# Editing a Minibinder Against a Repressor of RNA Polymerase III Transcription

The target is Repressor of RNA polymerase III transcription, from Magnoliopsida.

Target sequence: MKFLEYTPLDSINDFLSHVNLGECTIKGKLEAYSCKHIGVDRKLSFSLEQEFLDYLGKSSDSDSPSSVEFLSSRSSRKTMIYLILTLSHMYPDYDFSAVHAHQFFREERWDSFRLIFDTYMFEAAKEWIEVNGGSPLLESLYKAIDEVVKLAECEIYSYNPDSDGDPFLERGAIWSFNFFFYNRKLKRVVSFRCCCLSKLAAEGFLTDELCDEEDGDIFDDMDI

Starting binder, the first template: GEVFTDEQERRIRRAAMQRIRQILEEAAGSDDPEERREARDRAQEILRAITRLFVENRRRRAR

The two are predicted to dock like this:
Amino acid sequence: MKFLEYTPLDSINDFLSHVNLGECTIKGKLEAYSCKHIGVDRKLSFSLEQEFLDYLGKSSDSDSPSSVEFLSSRSSRKTMIYLILTLSHMYPDYDFSAVHAHQFFREERWDSFRLIFDTYMFEAAKEWIEVNGGSPLLESLYKAIDEVVKLAECEIYSYNPDSDGDPFLERGAIWSFNFFFYNRKLKRVVSFRCCCLSKLAAEGFLTDELCDEEDGDIFDDMDI
Amino acid sequence: GEVFTDEQERRIRRAAMQRIRQILEEAAGSDDPEERREARDRAQEILRAITRLFVENRRRRAR
């Protein structure tokens, strides 16, 4: 997977980097990737293929039929590999090999996706109007995604772990969501990740009193 | 107010997100724009409710 620099995403990402809603903060990010070159990902790609084949060998009639049916096709396994590789690039400090991430992906229909996405983004879209006053955020989001991957030609996926396997939820986010827009013909993925943080967690400087932090945090020297 | 553990928050969040998805997927098949709008409003209320609930829980746990 290779990160694609796409300038129209920058202004949207600047806004989404810190959306203040008072007692909580929303953080979101759009990223674009090419699937044409996976050389740096070959090790993980091979490991995932072996995991899927082992899963298929062990799951005759005792597991979820939809997961088994999806992974039985080579084309669908390749799609799942690209989605998990995208996750690994989105969250480079998190190890997805330990959580069987394929079990948490869901293919979305456009009509249901539209309602879900608009619902999740409603509060950010309101704040965007207050700050920018121009074109609605959601129109700008859909336009930017469409320019990279051609939404009419995309398969849409969501990643829905319970809490194990979601780096935001494991770090204390209130909620999170991840969507993926895959164009098979263009060999491109756009990812959209978003989480909601409490105001205290978003600020970070009170963490010694509020939650566990890793040793070596720069705030350890400040003794606040 | 009650204080919830991480495991209790996880269960509540999962149930709420499942309910939001059910509401919206049922409405997605409707040709009626008002039915879809009403479903979105209900789903937004659920999301706001769990957001307020968990923000308050984190505040209480910090004390």

Everything below, structures and outcomes alike, is computed rather than measured: the effect of each edit is inferred from how a structure prediction model rates the interface, and whether any of these designs really binds is unknown.

1. Does R21Q + A28R + L47V give this binder better predicted affinity than the template has? No, about equal affinity, so the template stays as it is. Positions 21 and 28 sit on the binder's first helix, 47 on its second. In the template, R21 forms a salt bridge with the target's E108 and lies against R106 and I116, though R106 is a like charge. Q21 only grazes R106. Meanwhile A28, which rests on the target's D111 and S112, becomes an arginine that makes its own salt bridge with E108 and an H-bond to S112, again with R106 close by. V47 keeps Y120 but loses W175. Perhaps the new charge at 28 stands in for the one removed at 21; the binder also shifts in its pose, so this is only an inference.

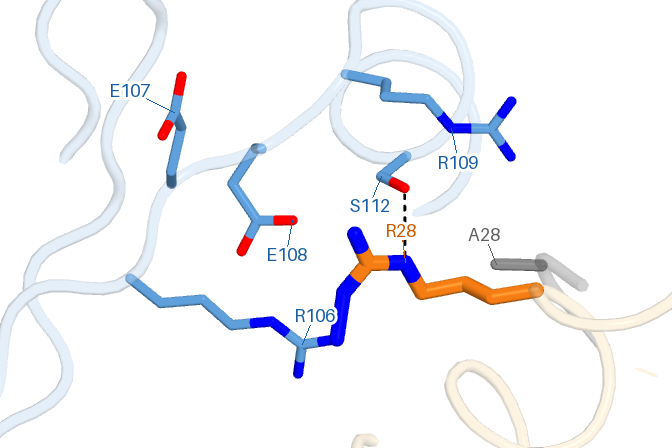
Close-up of A28R, with the old binder laid onto the new pose: old side chain gray, new one orange, and the target's R106, E107, E108, R109 and S112 in blue. These views use one predicted model apiece and draw its polar contacts as dashes; the discussion ignores those that don't recur across predictions.

2. What consequence does L24K + A28I + F54Y have for the binding of the binder to the target? Binding is predicted to become much weaker, and the template stands. In that template, helix 1 places L24 against the target's L115, I116 and T119, and A28 against D111 and S112, while F54 on helix 2 covers I174. For the edited design the model settles on no trustworthy pose, so there are no new contacts to read. A likely suspect is K24, since a charged side chain is a poor match for the greasy L115 and I116, but the three edits came together and the blame can't be assigned.

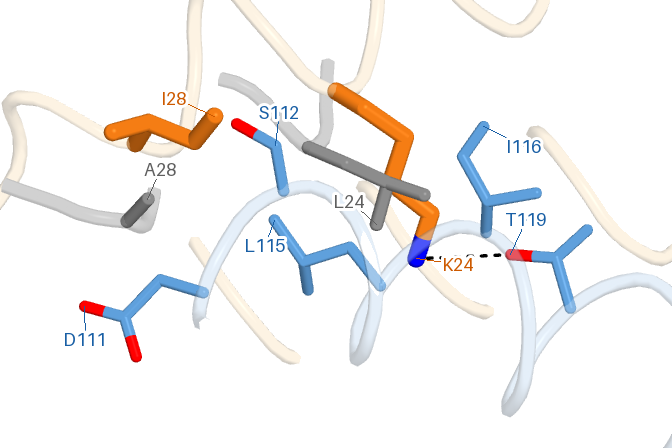
Close-up of L24K and A28I with the target's D111, S112, L115, I116 and T119.

3. Up, down, or flat: where does predicted binding go after R13F + L24I + A28S? Down, and by a lot; the template is kept. All three positions are on helix 1. R13 in the template lies on the target's L169 and W175 and H-bonds to the backbone of I174. F13 keeps only W175. I24 still covers L115 and I116, trading T119 for S112, and S28 leaves D111 and S112 for a faint touch on R109. The pose moves too, and E25 loses its salt bridge with R106. One plausible reason is that phenylalanine, having no polar group on its side chain, cannot replace arginine's H-bond.

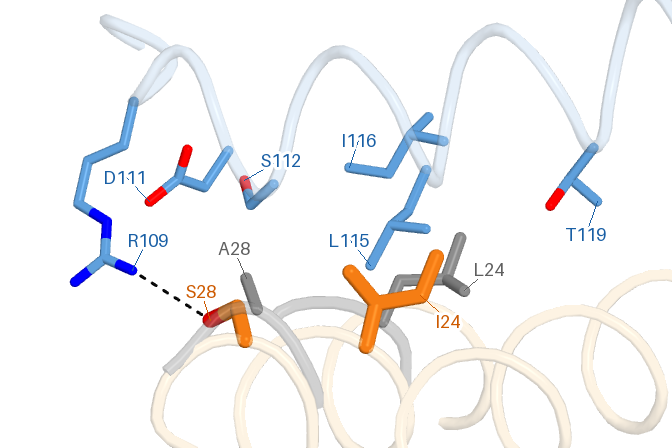
Close-up of L24I and A28S with the target's R109, D111, S112, L115, I116 and T119.

4. Is R10Q + T51W + V55H tolerated without loss of affinity? No, a large loss is predicted, and the template remains. R10, near the start of helix 1, rests on the target's S163; Q10 finds no lasting partner. On helix 2, V55 sits against E23, and H55 loses that contact. T51 H-bonds to W175, whereas W51 lies on E23 and I174 instead. So the tryptophan does find contacts, yet the whole pose shifts, and R13 slides off W175. Perhaps so large a side chain at 51 pushes the helix out of place, though the other two edits may share the damage.

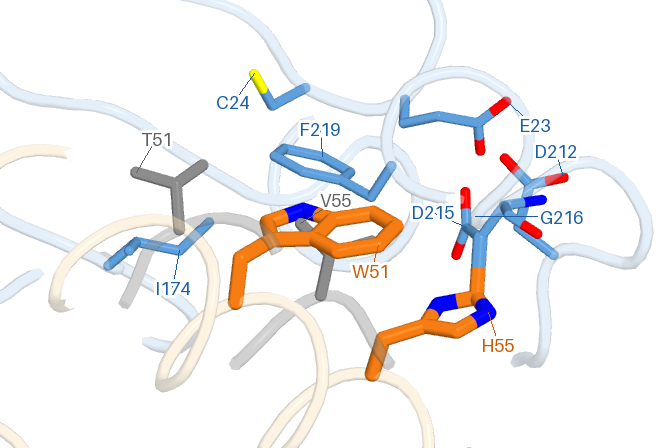
Close-up of T51W and V55H with the target's E23, C24, I174, D212, D215, G216 and F219.

5. Now, R13E + A27G + F54W: good idea or bad idea for binding? Bad idea; predicted binding drops sharply, and the template holds its place. E13 still meets the target's W175, but the contact with L169 and the H-bond to the backbone of I174 are gone. G27, in the middle of helix 1, loses even the slight touch A27 had on L115. W54 keeps its predecessor's contact with I174. Around them the pose shifts: M17 leaves W175 and L24 leaves T119. The reversal of charge at 13 is a reasonable suspect, because a negative side chain does not restore what the arginine was doing there.

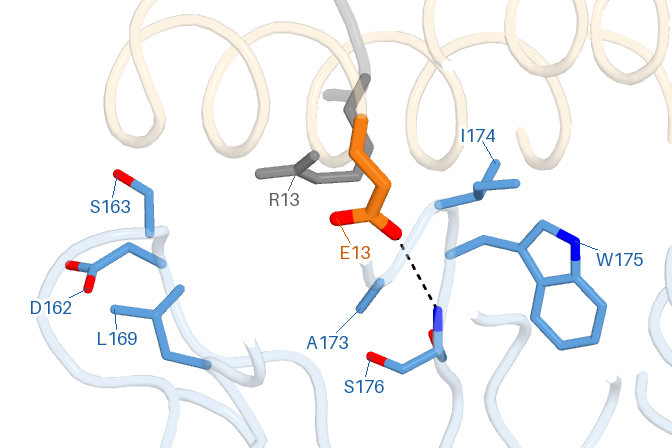
Close-up of R13E with the target's D162, S163, L169, A173, I174, W175 and S176.

6. Does L24Q + R48S give better predicted affinity than the template has? No, poorer affinity, so neither edit is kept. What makes this puzzling is that Q24 looks busy. It stays on the target's L115 and I116, and adds H-bonds to T119 and to the backbone of L115. On helix 2, R48 had a salt bridge with E123, and S48 reaches nothing steady. R13 also loses W175. Perhaps a polar glutamine pays a price for being buried beside greasy neighbors that its H-bonds don't repay; the lost salt bridge could matter as well, and this design cannot separate the two.

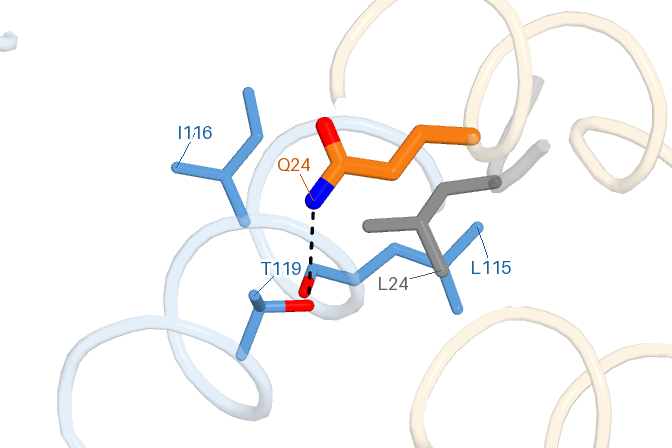
Close-up of L24Q with the target's L115, I116 and T119.

7. What consequence does R13K + R21N + A62M have for binding? Binding is predicted to become weaker, and the template survives again. K13 keeps the positive charge and H-bonds to the backbone of the target's A173 rather than I174, but it no longer lies on L169 or W175. N21 gives up the salt bridge with E108 and merely brushes I116 and Y120. At the far end of helix 2, M62 gains something A62 never had, contact with L200 and L206. That gain evidently isn't enough. The uncharged N21 may be part of the reason, since it cannot pair with E108, but the pose shifts and R48 loses E123 too.

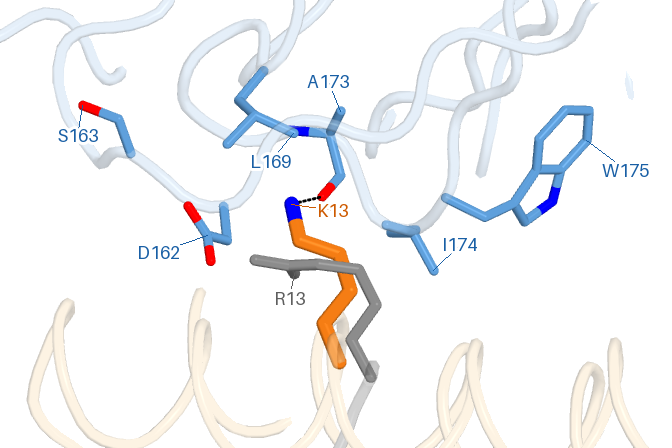
Close-up of R13K with the target's D162, S163, L169, A173, I174 and W175.

8. Up, down, or flat after R10K + R58K + A62I? Flat, by prediction, and the template carries on unchanged. K10 sits on the target's S163 just as R10 did. R58, late in helix 2, H-bonds to the backbone of G172 and A173; K58 drops those bonds and lies on A201. I62 picks up L200, where A62 had no steady contact. With a pose shift on top, the likeliest reading is that the new contacts roughly offset the lost H-bonds.

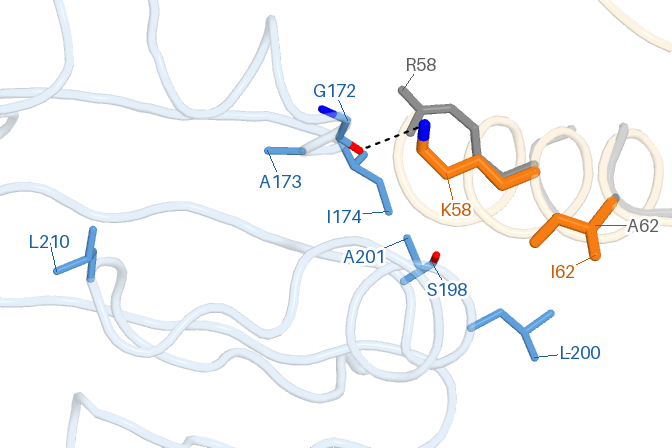
Close-up of R58K and A62I with the target's G172, A173, I174, S198, L200, A201 and L210.

9. Is M17E + I20H + R21L tolerated without loss of affinity? No, predicted affinity falls steeply, and the template stays. These are neighbors on helix 1. M17 lies on the target's Y120 and W175, I20 just touches Y120, and R21 holds its salt bridge with E108. With all three changed, the model gives no reliable pose, so the new contacts are unknown. A fair inference is that E17 puts a charge against two aromatic rings that suited a greasy methionine, though L21 also removes a charge that had a partner.

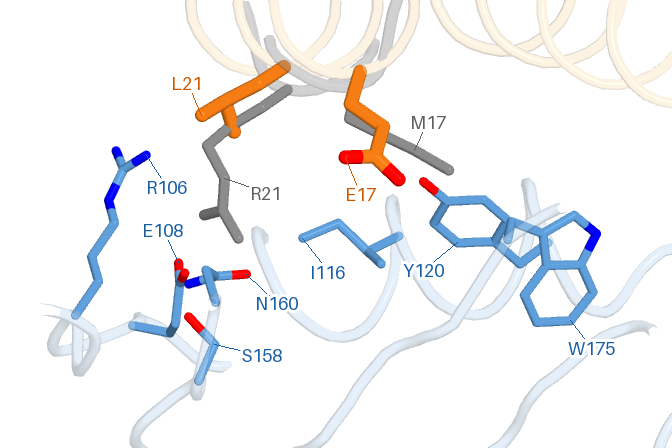
Close-up of R21L and M17E with the target's R106, E108, I116, Y120, S158, N160 and W175.

10. And L24A + A27M, good idea or bad? Neither, really; predicted binding holds steady, and the template is not replaced. A24 is smaller than leucine, yet it still meets the target's L115 and I116, with S112 in place of T119. M27 now lies firmly on L115, which A27 scarcely reached. On helix 2, A43 and L47 both pick up T119. Perhaps the bulk added at 27 makes up for the bulk removed at 24, one greasy side chain covering for another.

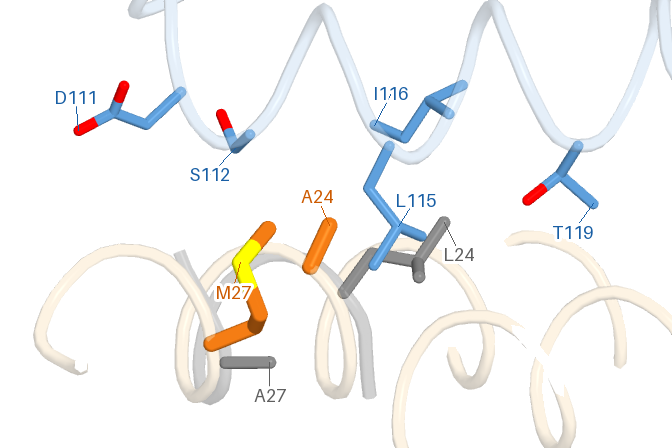
Close-up of L24A and A27M with the target's D111, S112, L115, I116 and T119.

11. Does E25D + G29E + Q44R give better affinity than the template has? Yes, better affinity is predicted, and all three edits are carried forward in a new template. D25 keeps E25's salt bridge with the target's R106 while no longer crowding the like-charged E108. G29, near the end of helix 1, had no steady contact; E29 forms a salt bridge with R109. R44, on helix 2, stays on F122 as Q44 did. There are losses too, as R13 leaves W175 and L24 leaves T119. The added pairing of opposite charges at 29 is a plausible source of the gain, but no design tests it alone.

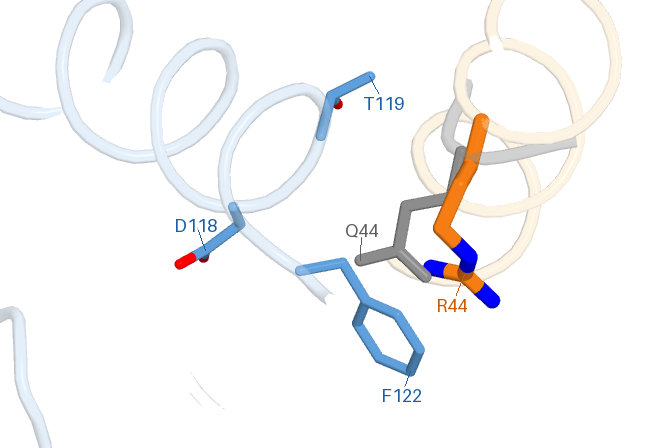
Close-up of Q44R with the target's D118, T119 and F122.

12. What consequence does F54L + R59S have for the new template? None; predicted binding is unchanged, and neither edit is adopted. L54 covers the target's I174 as F54 did. R59, near the end of helix 2, only brushed E23 and L200, and S59 still brushes L200. R58 gains contact with G172. The level result makes sense if I174 mainly asks for a greasy partner, and if R59 was contributing little.

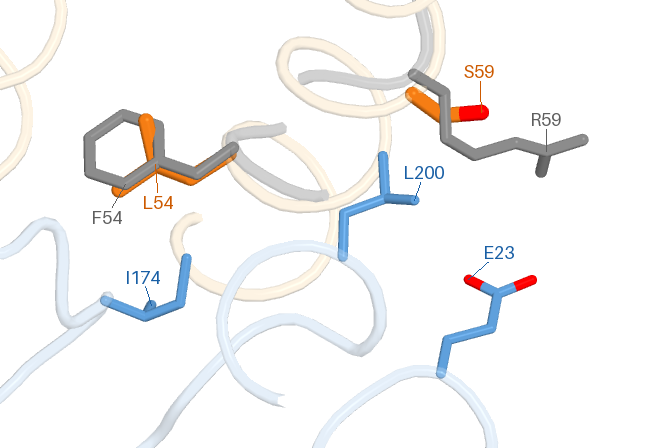
Close-up of F54L and R59S with the target's E23, I174 and L200.

13. Up, down, or flat: R10A + R59M? Flat again in the prediction, and the template stays. A10 loses the target's S163 and just touches L169. M59 lies properly on L200, where R59 had only a light touch. Nearby, R13 trades L169 for I174. Perhaps the greasy contact at 59 pays for the one lost at 10, or perhaps neither matters much; the contacts don't decide.

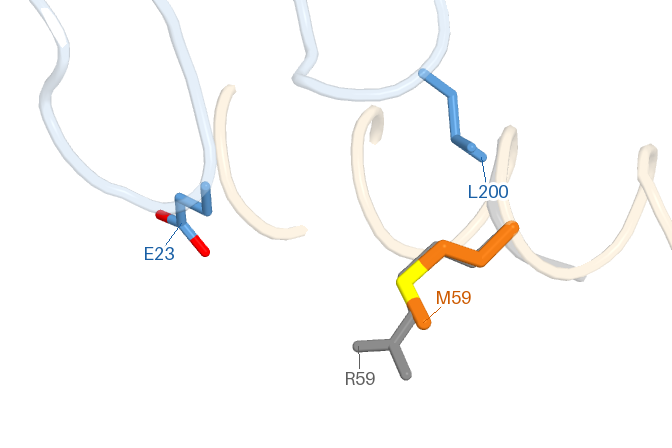
Close-up of R59M with the target's E23 and L200.

14. Is I20D + R44V + T51V tolerated? Yes, with predicted affinity unchanged, so the template is retained. D20 gives up the target's Y120 for a faint touch on T119, which looks like a loss. V44 keeps F122 and adds T119, and V51 keeps I174 and adds C24. R48 also moves onto F122. Greasy contacts gained on helix 2 may balance the one lost on helix 1.

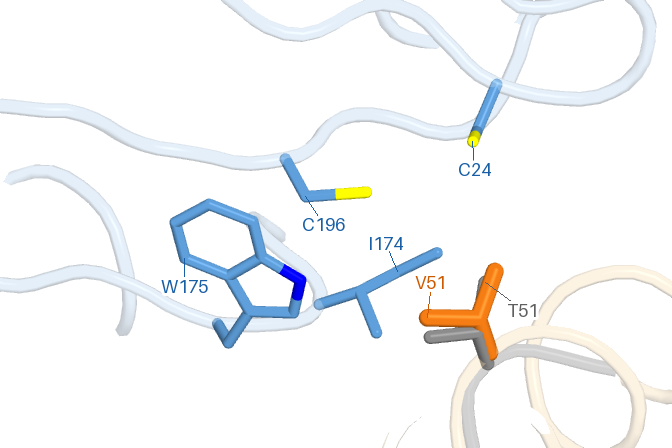
Close-up of T51V with the target's C24, I174, W175 and C196.

15. Last question: R40L + T51I, good idea or bad idea? Good idea; predicted affinity rises, and both edits enter the template. L40, on helix 2, covers the target's L115 and D118 just as R40 did. I51 keeps I174 and adds W175, while R44 gains T119. R48 loses its salt bridge with E123, yet the design still comes out ahead. A likely reason is that greasy side chains suit L115 and W175 better than arginine and threonine do, though the two edits aren't tested apart.

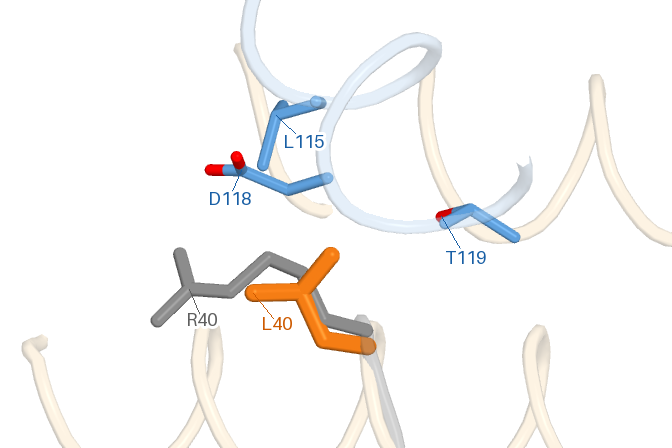
Close-up of R40L with the target's L115, D118 and T119.

The overall best is therefore this last template, which carries E25D, G29E, Q44R, R40L and T51I and is predicted to bind far better than the starting binder.

Final binder: GEVFTDEQERRIRRAAMQRIRQILDEAAESDDPEERREALDRAREILRAIIRLFVENRRRRAR

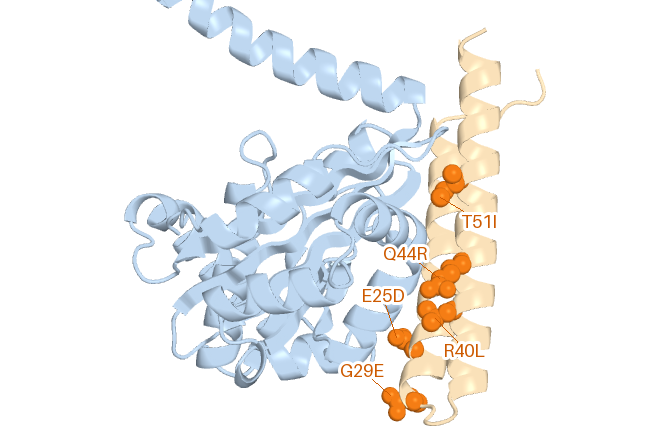
The whole final complex, with the target pale blue, the binder pale orange, and the side chains that differ from the start shown as orange spheres.

So what does this target want from a binder? The predictions favor a greasy core flanked by matched charges. On helix 1, M17 meets Y120 and W175, and L24 meets L115 and I116. Lysine and glutamine at 24 both appear in weaker designs, while alanine holds level when methionine arrives at 27. On helix 2, L40, L47, I51 and F54 cover L115, Y120, W175 and I174. Leucine serves at 54 and valine at 51, but tryptophan at either appears only in a much weaker design.

Around that core, charge should answer charge: R14 with D162, R21 with E108, D25 with R106, E29 with R109, and R36 with D111. R13 deserves particular care, since phenylalanine, glutamate and lysine there all come in losing designs, though never alone. Positions 10 and 59 look more forgiving, and the salt bridge from R48 to E123 seems dispensable. What the predictions advise against is a charge set on the greasy patch, an oversized side chain at 51, or the loss of a charge that already has its partner.